# A nanobody against the transcriptional regulatory protein SrrA

The target is SrrA, a transcriptional regulatory protein from Lachnospiraceae; the chain used here may be a single domain of it. The binder is a nanobody, a single antibody domain of 121 residues. Every structure and every binding outcome on this page is computed from models, not measured, so each effect is a prediction to be tested. Residues are numbered sequentially along each chain as shown, not by an antibody scheme.

Target sequence: MISILNFLKEGDTIFIFGSLVIDLKCRKVQIASRQIVLRRKEFDILALLAEHPGWVYTKEQIYQSIWCEEVPVDVDNAVTCQMKQLRKKLGENPKGTPYIETVWGVGYKFSHGM

Starting nanobody: EVQLVESGGGLVQPGGSLRLSCAASGRTSGVSAMGWFRQAPGKGRELVASISTSDGSTYYPDSVEGRFTISRDNAKRMVYLQMNSLRAEDTAVYYCAAFYQFGGMLIANYWGQGTQVTVSS

Modelled complex:
């Protein structure tokens, strides 16, 4: 069984979730062939969450993964602001829920709806 | 690892047709689908066709639906893209790709070198 980690280490990878396409090397995102423009941290959060669909990440885990060189200041606000923009830009999956779901009291997860 | 080689690109007039070929060699076990991406200058890579290795089901985005047909010859380890009614916006480098499935996620991680398709009057 080939692990997902082996593919990620080999580079030049595209994640495909039905109509949602995440091009890791080009740092581009498309939904139904329409390009979605993401800022640097928005893309990095999407890539982090989409790597393990359904896993719940806390705001602190997301912050440490994406802001890793920075001293944590106002973690909740920093992550929440990025999530608002990311969720707005991505819209809903085929089941009509957001691609980025809030797990209240815990954090966020990627939900492809398939 | 799987190796992919595309051929069949070229210059064609609008309304014309081309057939792209992709030869697969090496280790193909675990490949869940084969497909074609295209990339125009300054654009990201767009999936334009895929075919499942298990049941032969196909996918096309609206931009090429009805004009492009993907097919496969398992005995020859070949994947084909028949492109009809070509338009200027179809001008791009076309890449063959092998897809692997992990749960609900499909990953394209092995690519050919690309073949240029140019549609101009």
């Amino acid at each position: 069984m080939i692990s997902i980690l082996n593919f990620l280490k080999e580079g030049d990878t595209i994640f495909i979730f039905g109509s949602l396409v995440i091009d890791l090397k080009c740092r581009k995102v498309q939904i139904a062939s329409r390009q979605i423009v993401l800022r640097r941290k928005e893309f990095d959060i999407l890539a982090l969450l989409a790597e393990h669909p359904g896993w719940v990440y806390t705001k602190e885990q997301i912050y440490q993964s994406i802001w890793c060189e920075e001293v944590p200041v106002d973690v909740d606000n920093a992550v929440t602001c990025q999530m608002k923009q990311l969720r707005k830009k991505l819209g809903e999956n085929p089941k009509g829920t957001p691609y980025i779901e809030t797990v209240w009291g815990v954090g966020y997860k990627f939900s492809h709806g398939m | 690892e799987v190796q992919l080689v595309e051929s069949g690109g070229g210059l064609v007039q609008p309304g014309g047709s081309l057939r792209l070929s992709c030869a697969a060699s090496g280790r193909t076990s675990g490949v869940s689908a084969m497909g074609w991406f295209r990339q125009a200058p300054g654009k990201g890579r767009e999936l334009v066709a895929s075919i499942s290795t298990s049941d032969g089901s196909t996918y096309y985005p609206d931009s090429v639906e009805g004009r492009f047909t993907i097919s496969r010859d398992n005995a020859k380890r070949m994947v084909y893209l028949q492109m009809n009614s070509l338009r200027a916006e179809d001008t791009a480098v076309y890449y063959c790709a092998a897809f692997y499935q992990f749960g609900g996620m499909l990953i394209a991680n092995y690519w050919g070198q690309g073949t240029q398709v140019t549609v101009s009057s």

## The site and the starting interface

The site centres on a target strand running from Ile14 to Phe17, whose side chains are largely greasy. Around it lie the helix residue Phe7, the N-terminal stretch Ile2 to Ile4, and the acidic residues Glu10, Asp12 and Asp23.

In the starting model, the nanobody's framework grips one side. Its Arg45 forms salt bridges with target Asp12 and Asp23, its Glu46 hydrogen-bonds to target Ser33, its Phe37 lies against target Ile14, and its Trp111 covers target Asp12 and Ile14. The third binding loop, CDR3, supplies most of the rest. Backbone hydrogen bonds tie its Leu106 to target Ile16 and its Ala108 to target Ile14, while Phe99, Phe102, Met105 and Ile107 add hydrophobic contact. One blemish is the binder's Glu1, which sits near target Glu10, a residue of the same charge.

Each variant below is built on the incumbent, meaning the best design up to that point. The starting nanobody is the first incumbent.

## 1. Aspartate 55 to serine

This variant makes one replacement in CDR2, aspartate 55 to serine. In the incumbent, Asp55 has no lasting contact with the target.

The replacement is predicted to be harmless: binding is essentially unchanged, and the incumbent stays. Ser55 has no lasting target contact either. The likely reason is simply that the position lies outside the interface, so losing a charge there matters little.

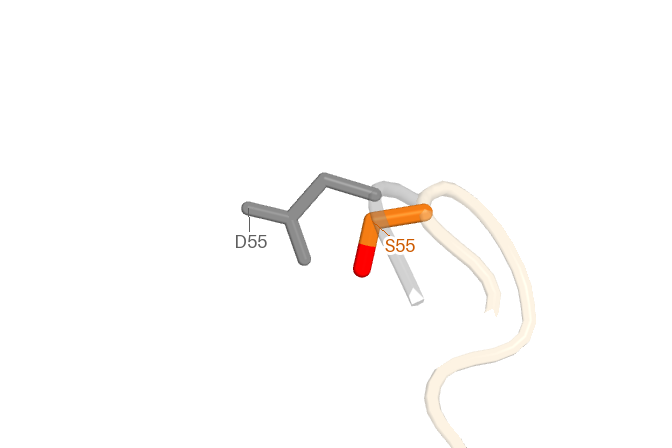
Close-up of aspartate 55 to serine, with the old side chain gray and the new one orange; target residues would be blue, but none is close enough to be drawn. These views use one predicted model apiece and draw its polar contacts as dashes; the discussion ignores those that don't recur across predictions.

## 2. Tyrosine 100 to phenylalanine, alanine 108 to leucine

Two CDR3 replacements come together here: tyrosine 100 to phenylalanine and alanine 108 to leucine. Tyr100 rests against target Phe7, and the backbone of Ala108 hydrogen-bonds with the backbone of target Ile14.

Predicted binding is weaker, and the incumbent is kept. The model does not settle on a trustworthy arrangement, so the new contacts cannot be read. Leucine's extra bulk beside the target strand may be part of the problem, but the pair does not show which replacement is responsible.

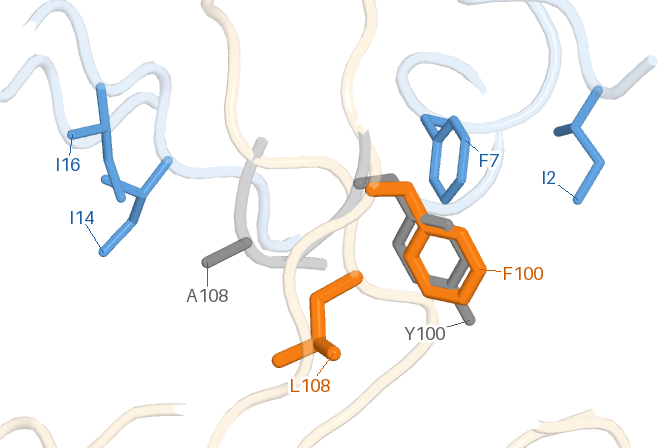
Close-up of alanine 108 to leucine and tyrosine 100 to phenylalanine, laid onto the earlier design's pose, with target Ile2, Phe7, Ile14 and Ile16.

## 3. Glycine 104 to phenylalanine, alanine 108 to glycine

This variant changes glycine 104 to phenylalanine and alanine 108 to glycine, both in CDR3. Gly104 only grazes target Ile16, Phe17 and His112. Ala108 holds its backbone hydrogen bond with target Ile14.

The combination is predicted to be harmful, so neither replacement is carried forward. Its modelled placement is too uncertain to say what Phe104 or Gly108 touches. A large ring at 104 and a more flexible glycine at 108 could each contribute, and the result cannot separate them.

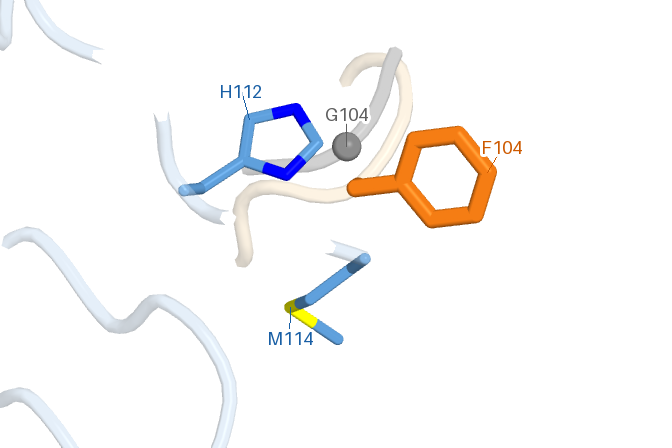
Close-up of glycine 104 to phenylalanine, with target His112 and Met114.

## 4. Glycine 104 to aspartate

Here glycine 104 in CDR3 is replaced alone, by aspartate. The glycine has no side chain to offer and makes only slight contact with target Ile16, Phe17 and His112.

Predicted binding is about the same, and the incumbent remains in place. Asp104 does gain something visible: it hydrogen-bonds to target His112 and lies against it. The polar, acidic side chain can plausibly pair with a histidine, yet the added contact brings no predicted benefit, and the contacts do not explain why.

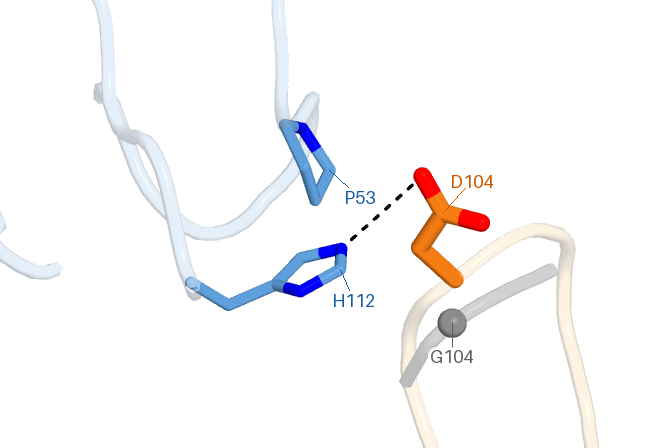
Close-up of glycine 104 to aspartate, with target Pro53 and His112.

## 5. Isoleucine 107 to leucine

The single replacement is isoleucine 107 to leucine, in the part of CDR3 that runs beside the target strand. Ile107 makes hydrophobic contact with target Ile4 and Phe15.

Predicted binding is weaker, and isoleucine 107 is retained. No reliable pose emerges for Leu107. The two side chains are equally greasy and similar in size, so the difference probably lies in their shape rather than their polarity.

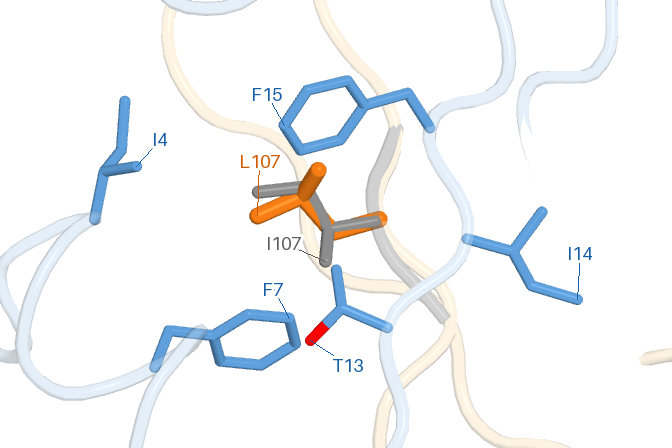
Close-up of isoleucine 107 to leucine, with target Ile4, Phe7, Thr13, Ile14 and Phe15.

## 6. Tyrosine 100 to glycine, tyrosine 110 to phenylalanine

This variant replaces tyrosine 100 with glycine and tyrosine 110 with phenylalanine, both in CDR3. Each tyrosine lies against target Phe7, and Tyr110 also hydrogen-bonds to target Glu10.

The pair is predicted to be harmful, and the incumbent stands. The model gives no dependable view of the new contacts. Phenylalanine lacks the hydroxyl that tyrosine can use in a hydrogen bond, and glycine has no side chain to cover Phe7; either loss might matter, but they are not tested apart.

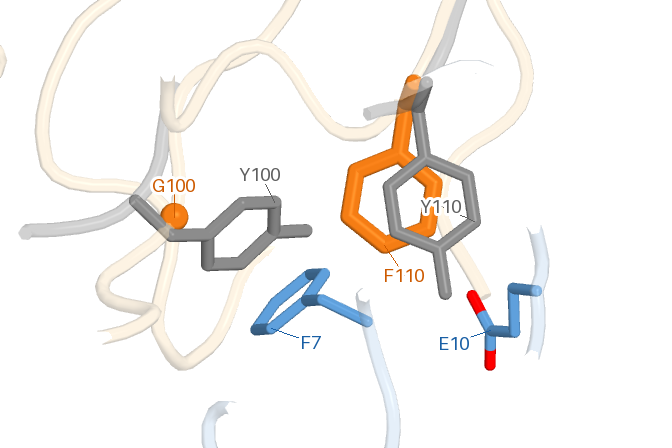
Close-up of tyrosine 110 to phenylalanine and tyrosine 100 to glycine, laid onto the earlier design's pose, with target Phe7 and Glu10.

## 7. Leucine 106 to arginine, asparagine 109 to aspartate

Two more CDR3 positions change: leucine 106 to arginine and asparagine 109 to aspartate. Leu106 shares a backbone hydrogen bond with target Ile16. Asn109 hydrogen-bonds to target Thr13 and to the backbone of target Phe7, and also lies against both residues.

Predicted binding is roughly level with the incumbent, which is not replaced. The binder, however, now sits differently on the target, and neither Arg106 nor Asp109 keeps a lasting contact. The result therefore does not show that the original arrangement tolerates these residues, and the contacts do not explain the unchanged prediction.

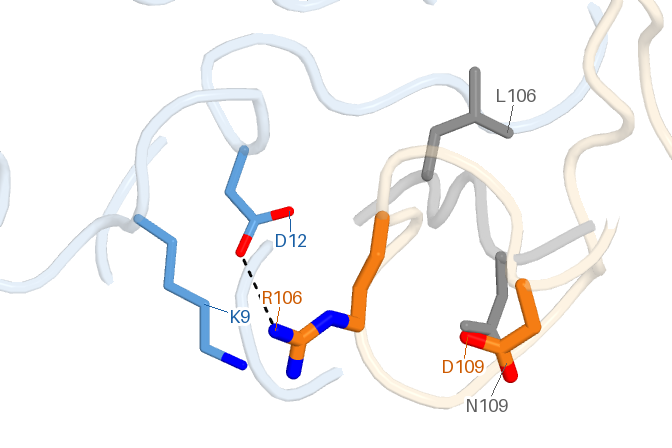
Close-up of asparagine 109 to aspartate and leucine 106 to arginine, with the old binder laid onto the new pose and target Lys9 and Asp12 drawn.

## 8. Glycine 104 to leucine

Position 104 in CDR3 changes again, this time from glycine to leucine. As before, the incumbent's Gly104 is only in light contact with target Ile16, Phe17 and His112.

The replacement is predicted to be harmless, with no clear shift in binding, and glycine stays in the incumbent. Leu104 does reach target His112 and Met114. A greasy side chain is a natural neighbour for methionine, but in this design the extra contact is not matched by a predicted gain.

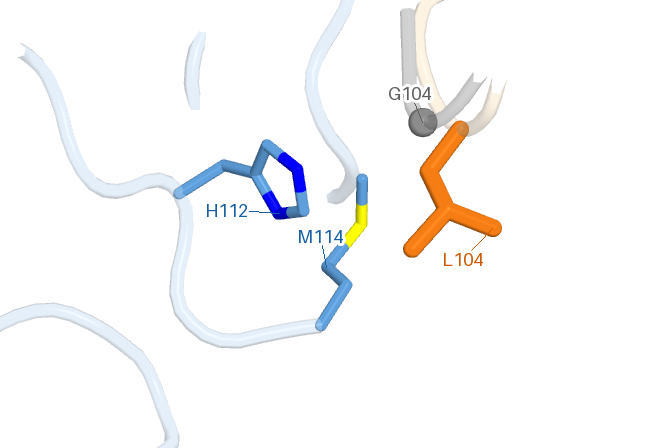
Close-up of glycine 104 to leucine, with target His112 and Met114.

## 9. Alanine 108 to arginine, asparagine 109 to serine

This variant replaces neighbours in CDR3: alanine 108 becomes arginine and asparagine 109 becomes serine. Ala108 contributes the backbone hydrogen bond with target Ile14. Asn109 bonds to target Thr13 and to the backbone of target Phe7.

Predicted binding is much weaker, and both original residues remain. The modelled interface is not reliable enough to trace what is lost. Arginine is far larger than alanine and may not fit beside the strand, although the change at 109 could also play a part.

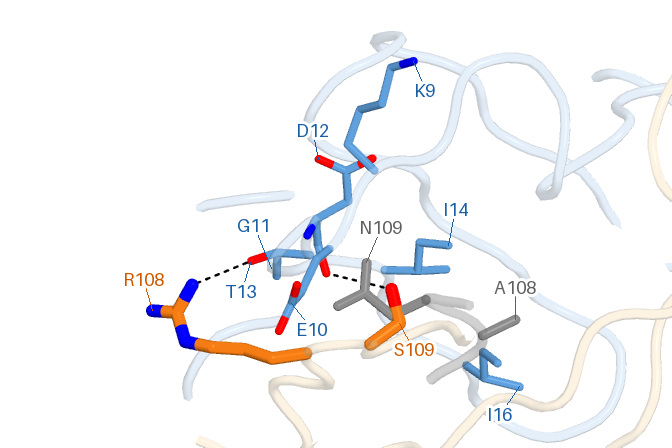
Close-up of asparagine 109 to serine and alanine 108 to arginine, with target Lys9 to Ile14 and Ile16.

## 10. Tyrosine 100 to methionine, phenylalanine 102 to tyrosine

Both replacements fall in the CDR3 segment that faces the target's N-terminal stretch: tyrosine 100 to methionine and phenylalanine 102 to tyrosine. Tyr100 rests against target Phe7. Phe102 covers more ground, touching target Ile2, Ser3, Ile4 and Phe7.

The pair is predicted to be strongly harmful, leaving the incumbent unchanged. The new placement is too doubtful to interpret. Tyrosine brings a polar hydroxyl to a mostly greasy patch, which may be unwelcome, but the effect cannot be assigned to either position.

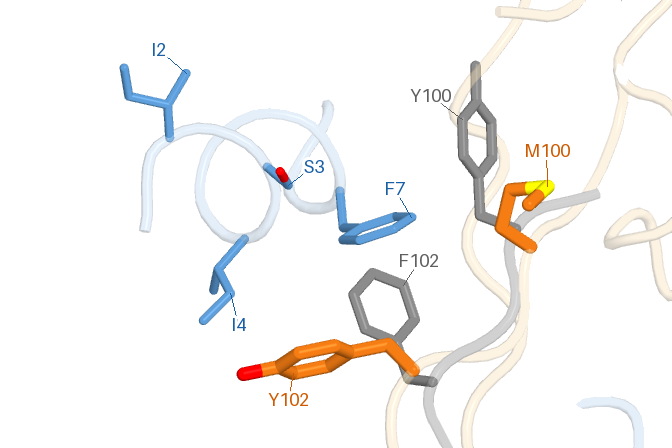
Close-up of phenylalanine 102 to tyrosine and tyrosine 100 to methionine, with target Ile2, Ser3, Ile4 and Phe7.

## 11. Tyrosine 100 to aspartate

Only one residue changes: tyrosine 100 to aspartate, in CDR3. The tyrosine lies against target Phe7.

Predicted binding falls sharply, and Tyr100 is kept. Where Asp100 would sit is unclear from the model. Aspartate is small and negatively charged, so it is a poor substitute for an aromatic ring against Phe7, which may account for some of the loss.

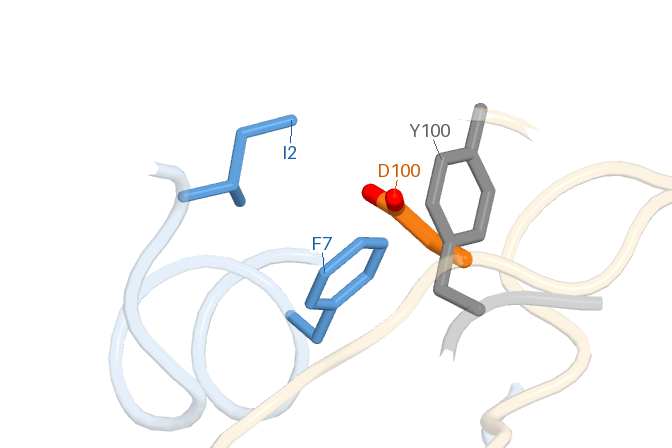
Close-up of tyrosine 100 to aspartate, laid onto the earlier design's pose, with target Ile2 and Phe7.

## 12. Tyrosine 100 to serine

The same CDR3 position is replaced alone once more, now tyrosine 100 to serine. The starting contact is again the one between Tyr100 and target Phe7.

This replacement, too, is predicted to be very harmful, and the incumbent holds. The model offers no firm contacts for Ser100. Serine is uncharged, so negative charge cannot be the whole story at this position; its small, polar side chain probably fails to replace the tyrosine's cover over Phe7.

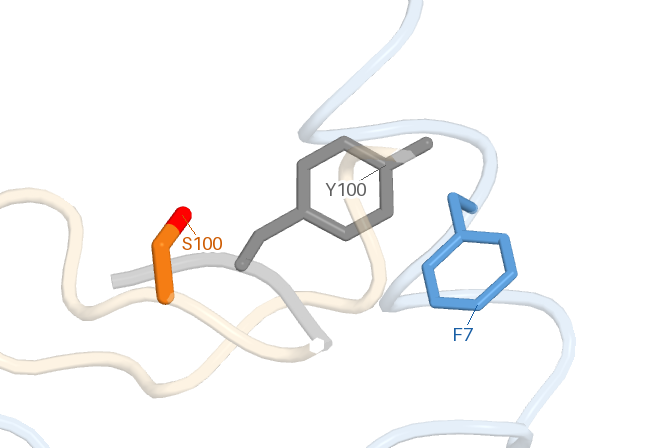
Close-up of tyrosine 100 to serine, with target Phe7.

## 13. Tyrosine 100 to arginine, phenylalanine 102 to arginine

This variant places arginine at both CDR3 positions, replacing tyrosine 100 and phenylalanine 102. Tyr100 touches target Phe7, while Phe102 spreads over target Ile2, Ser3, Ile4 and Phe7.

Predicted binding is much stronger, and the variant becomes the new incumbent, carrying both arginines forward. Arg102 hydrogen-bonds to the backbone of target Glu51, whereas Arg100 has no lasting contact. Elsewhere, the binder's Glu1 is no longer close to the like-charged Glu10, Ile107 leaves target Ile4, and Asn109 loses its hydrogen bond to the backbone of Phe7.

A positive side chain near the acidic Glu51 is a plausible source of benefit. The two arginines arrive together, though, so the credit stays shared. The result also shows that aromatic cover over Phe7 is not indispensable in the models.

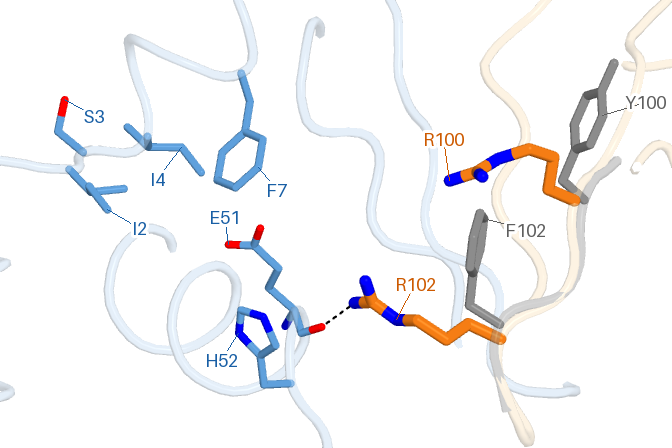
Close-up of phenylalanine 102 to arginine and tyrosine 100 to arginine, with target Ile2, Ser3, Ile4, Phe7, Glu51 and His52.

## 14. Alanine 108 to valine

On the double-arginine incumbent, alanine 108 in CDR3 is replaced by valine. Ala108 still shares its backbone hydrogen bond with target Ile14.

The replacement is predicted to be severely harmful, so alanine stays. The modelled pose is not dependable enough to show whether the hydrogen bond survives. Valine is only modestly larger than alanine, and the likely inference is that there is little spare room here.

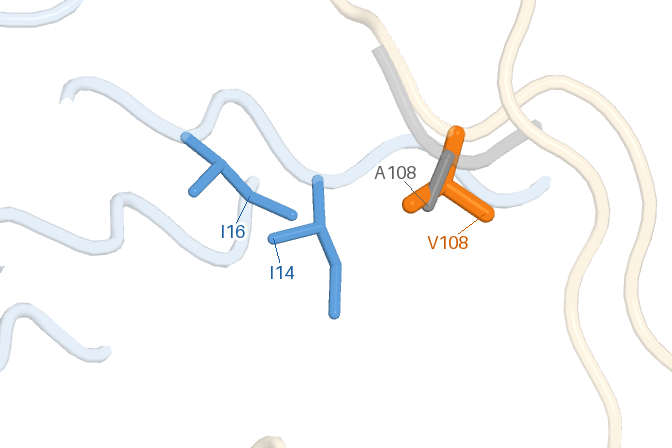
Close-up of alanine 108 to valine, laid onto the earlier design's pose, with target Ile14 and Ile16.

## 15. Arginine 102 to histidine, leucine 106 to tyrosine

Two CDR3 replacements are combined: arginine 102 to histidine and leucine 106 to tyrosine. Arg102 hydrogen-bonds to the backbone of target Glu51. Leu106 pairs with target Ile16 through the backbone and also lies against it.

Predicted binding is far weaker, and the incumbent is unchanged. His102 makes no lasting target contact, while Tyr106 keeps both kinds of contact with Ile16. The visible loss is thus at 102, where histidine is shorter than arginine, but the larger ring at 106 may carry a cost that the contacts do not show.

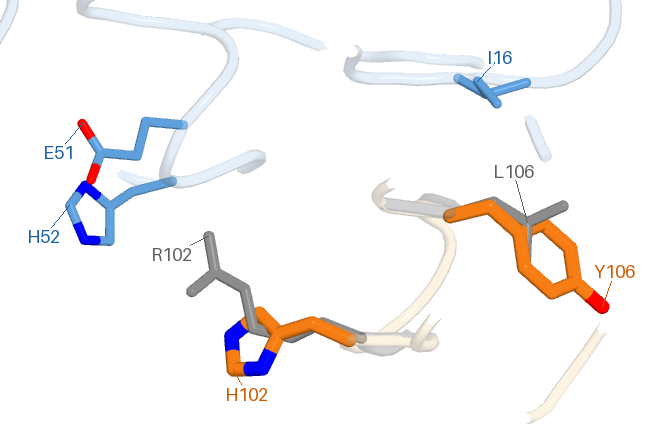
Close-up of leucine 106 to tyrosine and arginine 102 to histidine, with target Ile16, Glu51 and His52.

## 16. Arginine 102 to isoleucine, leucine 106 to valine

The same CDR3 positions change together, with arginine 102 to isoleucine and leucine 106 to valine. The incumbent's Arg102 reaches the backbone of target Glu51, and its Leu106 both bonds with and covers target Ile16.

The pair is predicted to be highly harmful, and neither replacement is adopted. The model leaves the new contacts unresolved. Isoleucine cannot form the side-chain hydrogen bond that arginine makes, which may contribute, but valine at 106 is not ruled out as a cause.

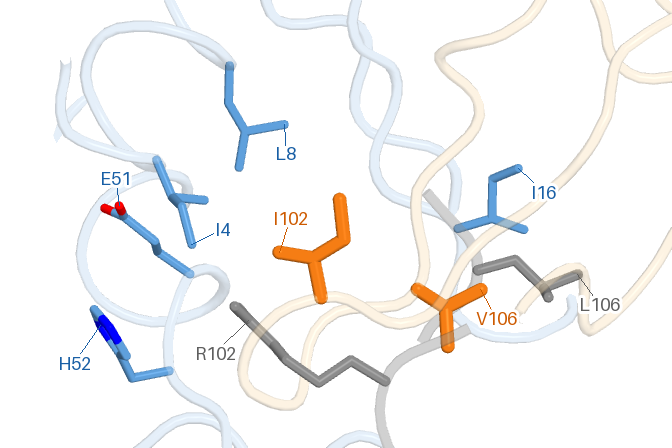
Close-up of leucine 106 to valine and arginine 102 to isoleucine, with target Ile4, Leu8, Ile16, Glu51 and His52.

## 17. Glycine 104 to valine

Glycine 104, in CDR3, is replaced by valine. In the double-arginine incumbent, the glycine lightly touches target Ile16, Phe17, His112 and Met114.

This replacement is predicted to be helpful: binding is stronger, and valine 104 joins the two arginines in the new incumbent. Val104 lies against target His112 and Met114, and the binder's framework residue Leu47 now meets target Ile16. More hydrophobic contact is a reasonable explanation, but not a complete one, since leucine reached the same pair of target residues without a gain in the earlier design.

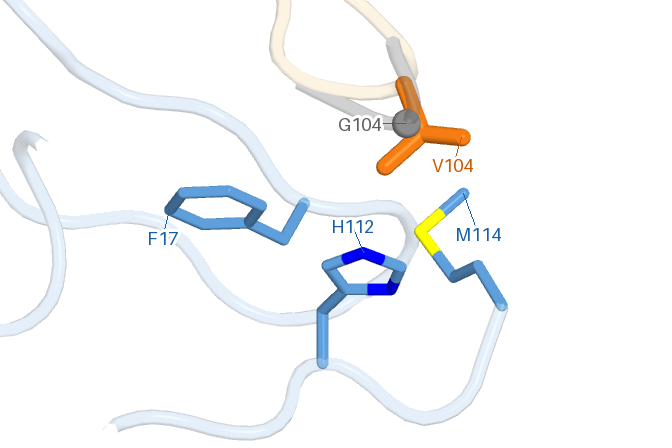
Close-up of glycine 104 to valine, with target Phe17, His112 and Met114.

## 18. Leucine 106 to isoleucine, isoleucine 107 to leucine

This variant changes leucine 106 to isoleucine and isoleucine 107 to leucine, effectively swapping neighbours in CDR3. Leu106 bonds with and covers target Ile16, while Ile107 lies against target Phe15.

Predicted binding is far weaker, and the original order is kept. The binder settles in a different pose: Ile106 moves to target Phe17 and Pro53, and Leu107 has no lasting contact. Overall greasiness is the same, so the placement of each side-chain shape seems to matter here.

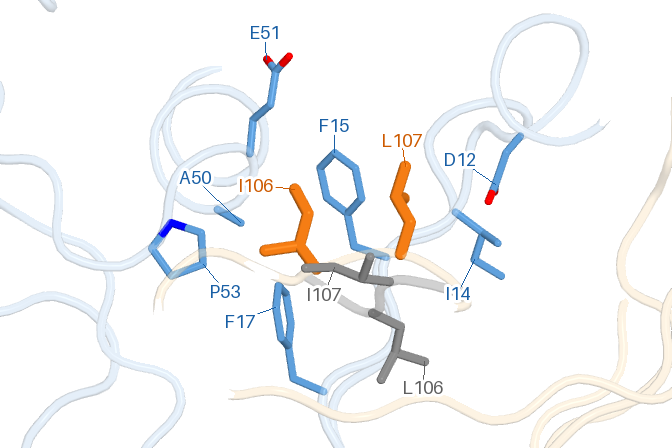
Close-up of leucine 106 to isoleucine and isoleucine 107 to leucine, with the old binder laid onto the new pose and target Asp12, Ile14, Phe15, Phe17, Ala50, Glu51 and Pro53 drawn.

## 19. Phenylalanine 99 to methionine

Near the start of CDR3, phenylalanine 99 is replaced by methionine. Phe99 lies against target Ile16.

The replacement is predicted to be harmless, with binding about equal, and phenylalanine remains in the incumbent. Met99 makes only marginal contact with Ile16, and the binder's Leu47 loses its own contact there. Methionine is still hydrophobic, which may be enough to preserve the predicted binding.

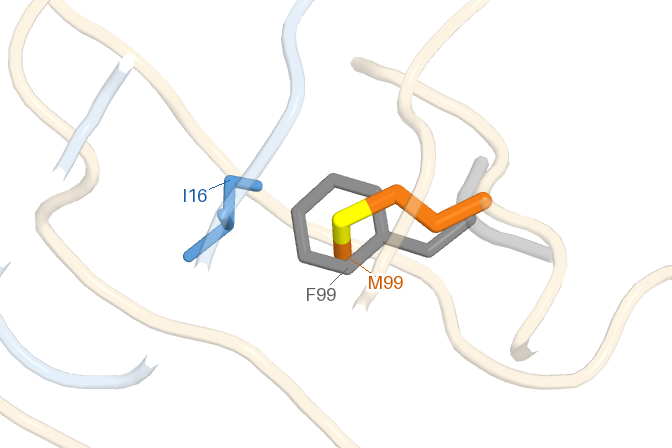
Close-up of phenylalanine 99 to methionine, with target Ile16.

## The final design

The overall best is the variant from trial 17, which carries arginine 100, arginine 102 and valine 104. Its predicted binding is much stronger than that of the starting nanobody, and its modelled interface is confident.

Final nanobody: EVQLVESGGGLVQPGGSLRLSCAASGRTSGVSAMGWFRQAPGKGRELVASISTSDGSTYYPDSVEGRFTISRDNAKRMVYLQMNSLRAEDTAVYYCAAFRQRGVMLIANYWGQGTQVTVSS

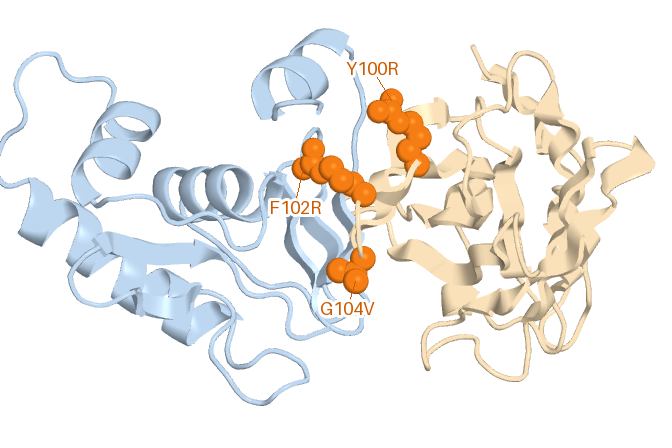
The whole final complex, with the target pale blue, the binder pale orange, and the side chains that differ from the start shown as orange spheres.

## What this target wants from a binder

The predictions favor a CDR3 that runs along the target strand from Ile14 to Phe17, held by backbone hydrogen bonds from binder positions 106 and 108. Position 108 appears to want alanine. Valine alone is predicted to be very harmful there, and leucine, arginine and glycine all appear in weaker pairs.

Position 107 favors isoleucine over leucine. Leucine at 106 is the safest choice, although its alternatives were only tried alongside other changes, and one such pair came out level in a different pose. Position 99 accepts phenylalanine or methionine, which suggests that a hydrophobic side chain is enough to meet Ile16.

At 100 and 102, the best prediction comes from paired arginines, with Arg102 reaching the backbone of Glu51. Their separate contributions are unknown. Aspartate or serine alone at 100 is best avoided, at least when phenylalanine occupies 102. Position 104 has room for a side chain facing His112 and Met114. Valine is favored once the arginines are present, while aspartate and leucine are merely neutral in the starting design.

The framework contacts are worth keeping, though no variant tests them: Arg45 with the acidic Asp12 and Asp23, Glu46 with Ser33, and Phe37 and Trp111 around Ile14. The broader lesson is that added contact does not guarantee stronger predicted binding, and that small changes of shape beside the strand can cost a great deal.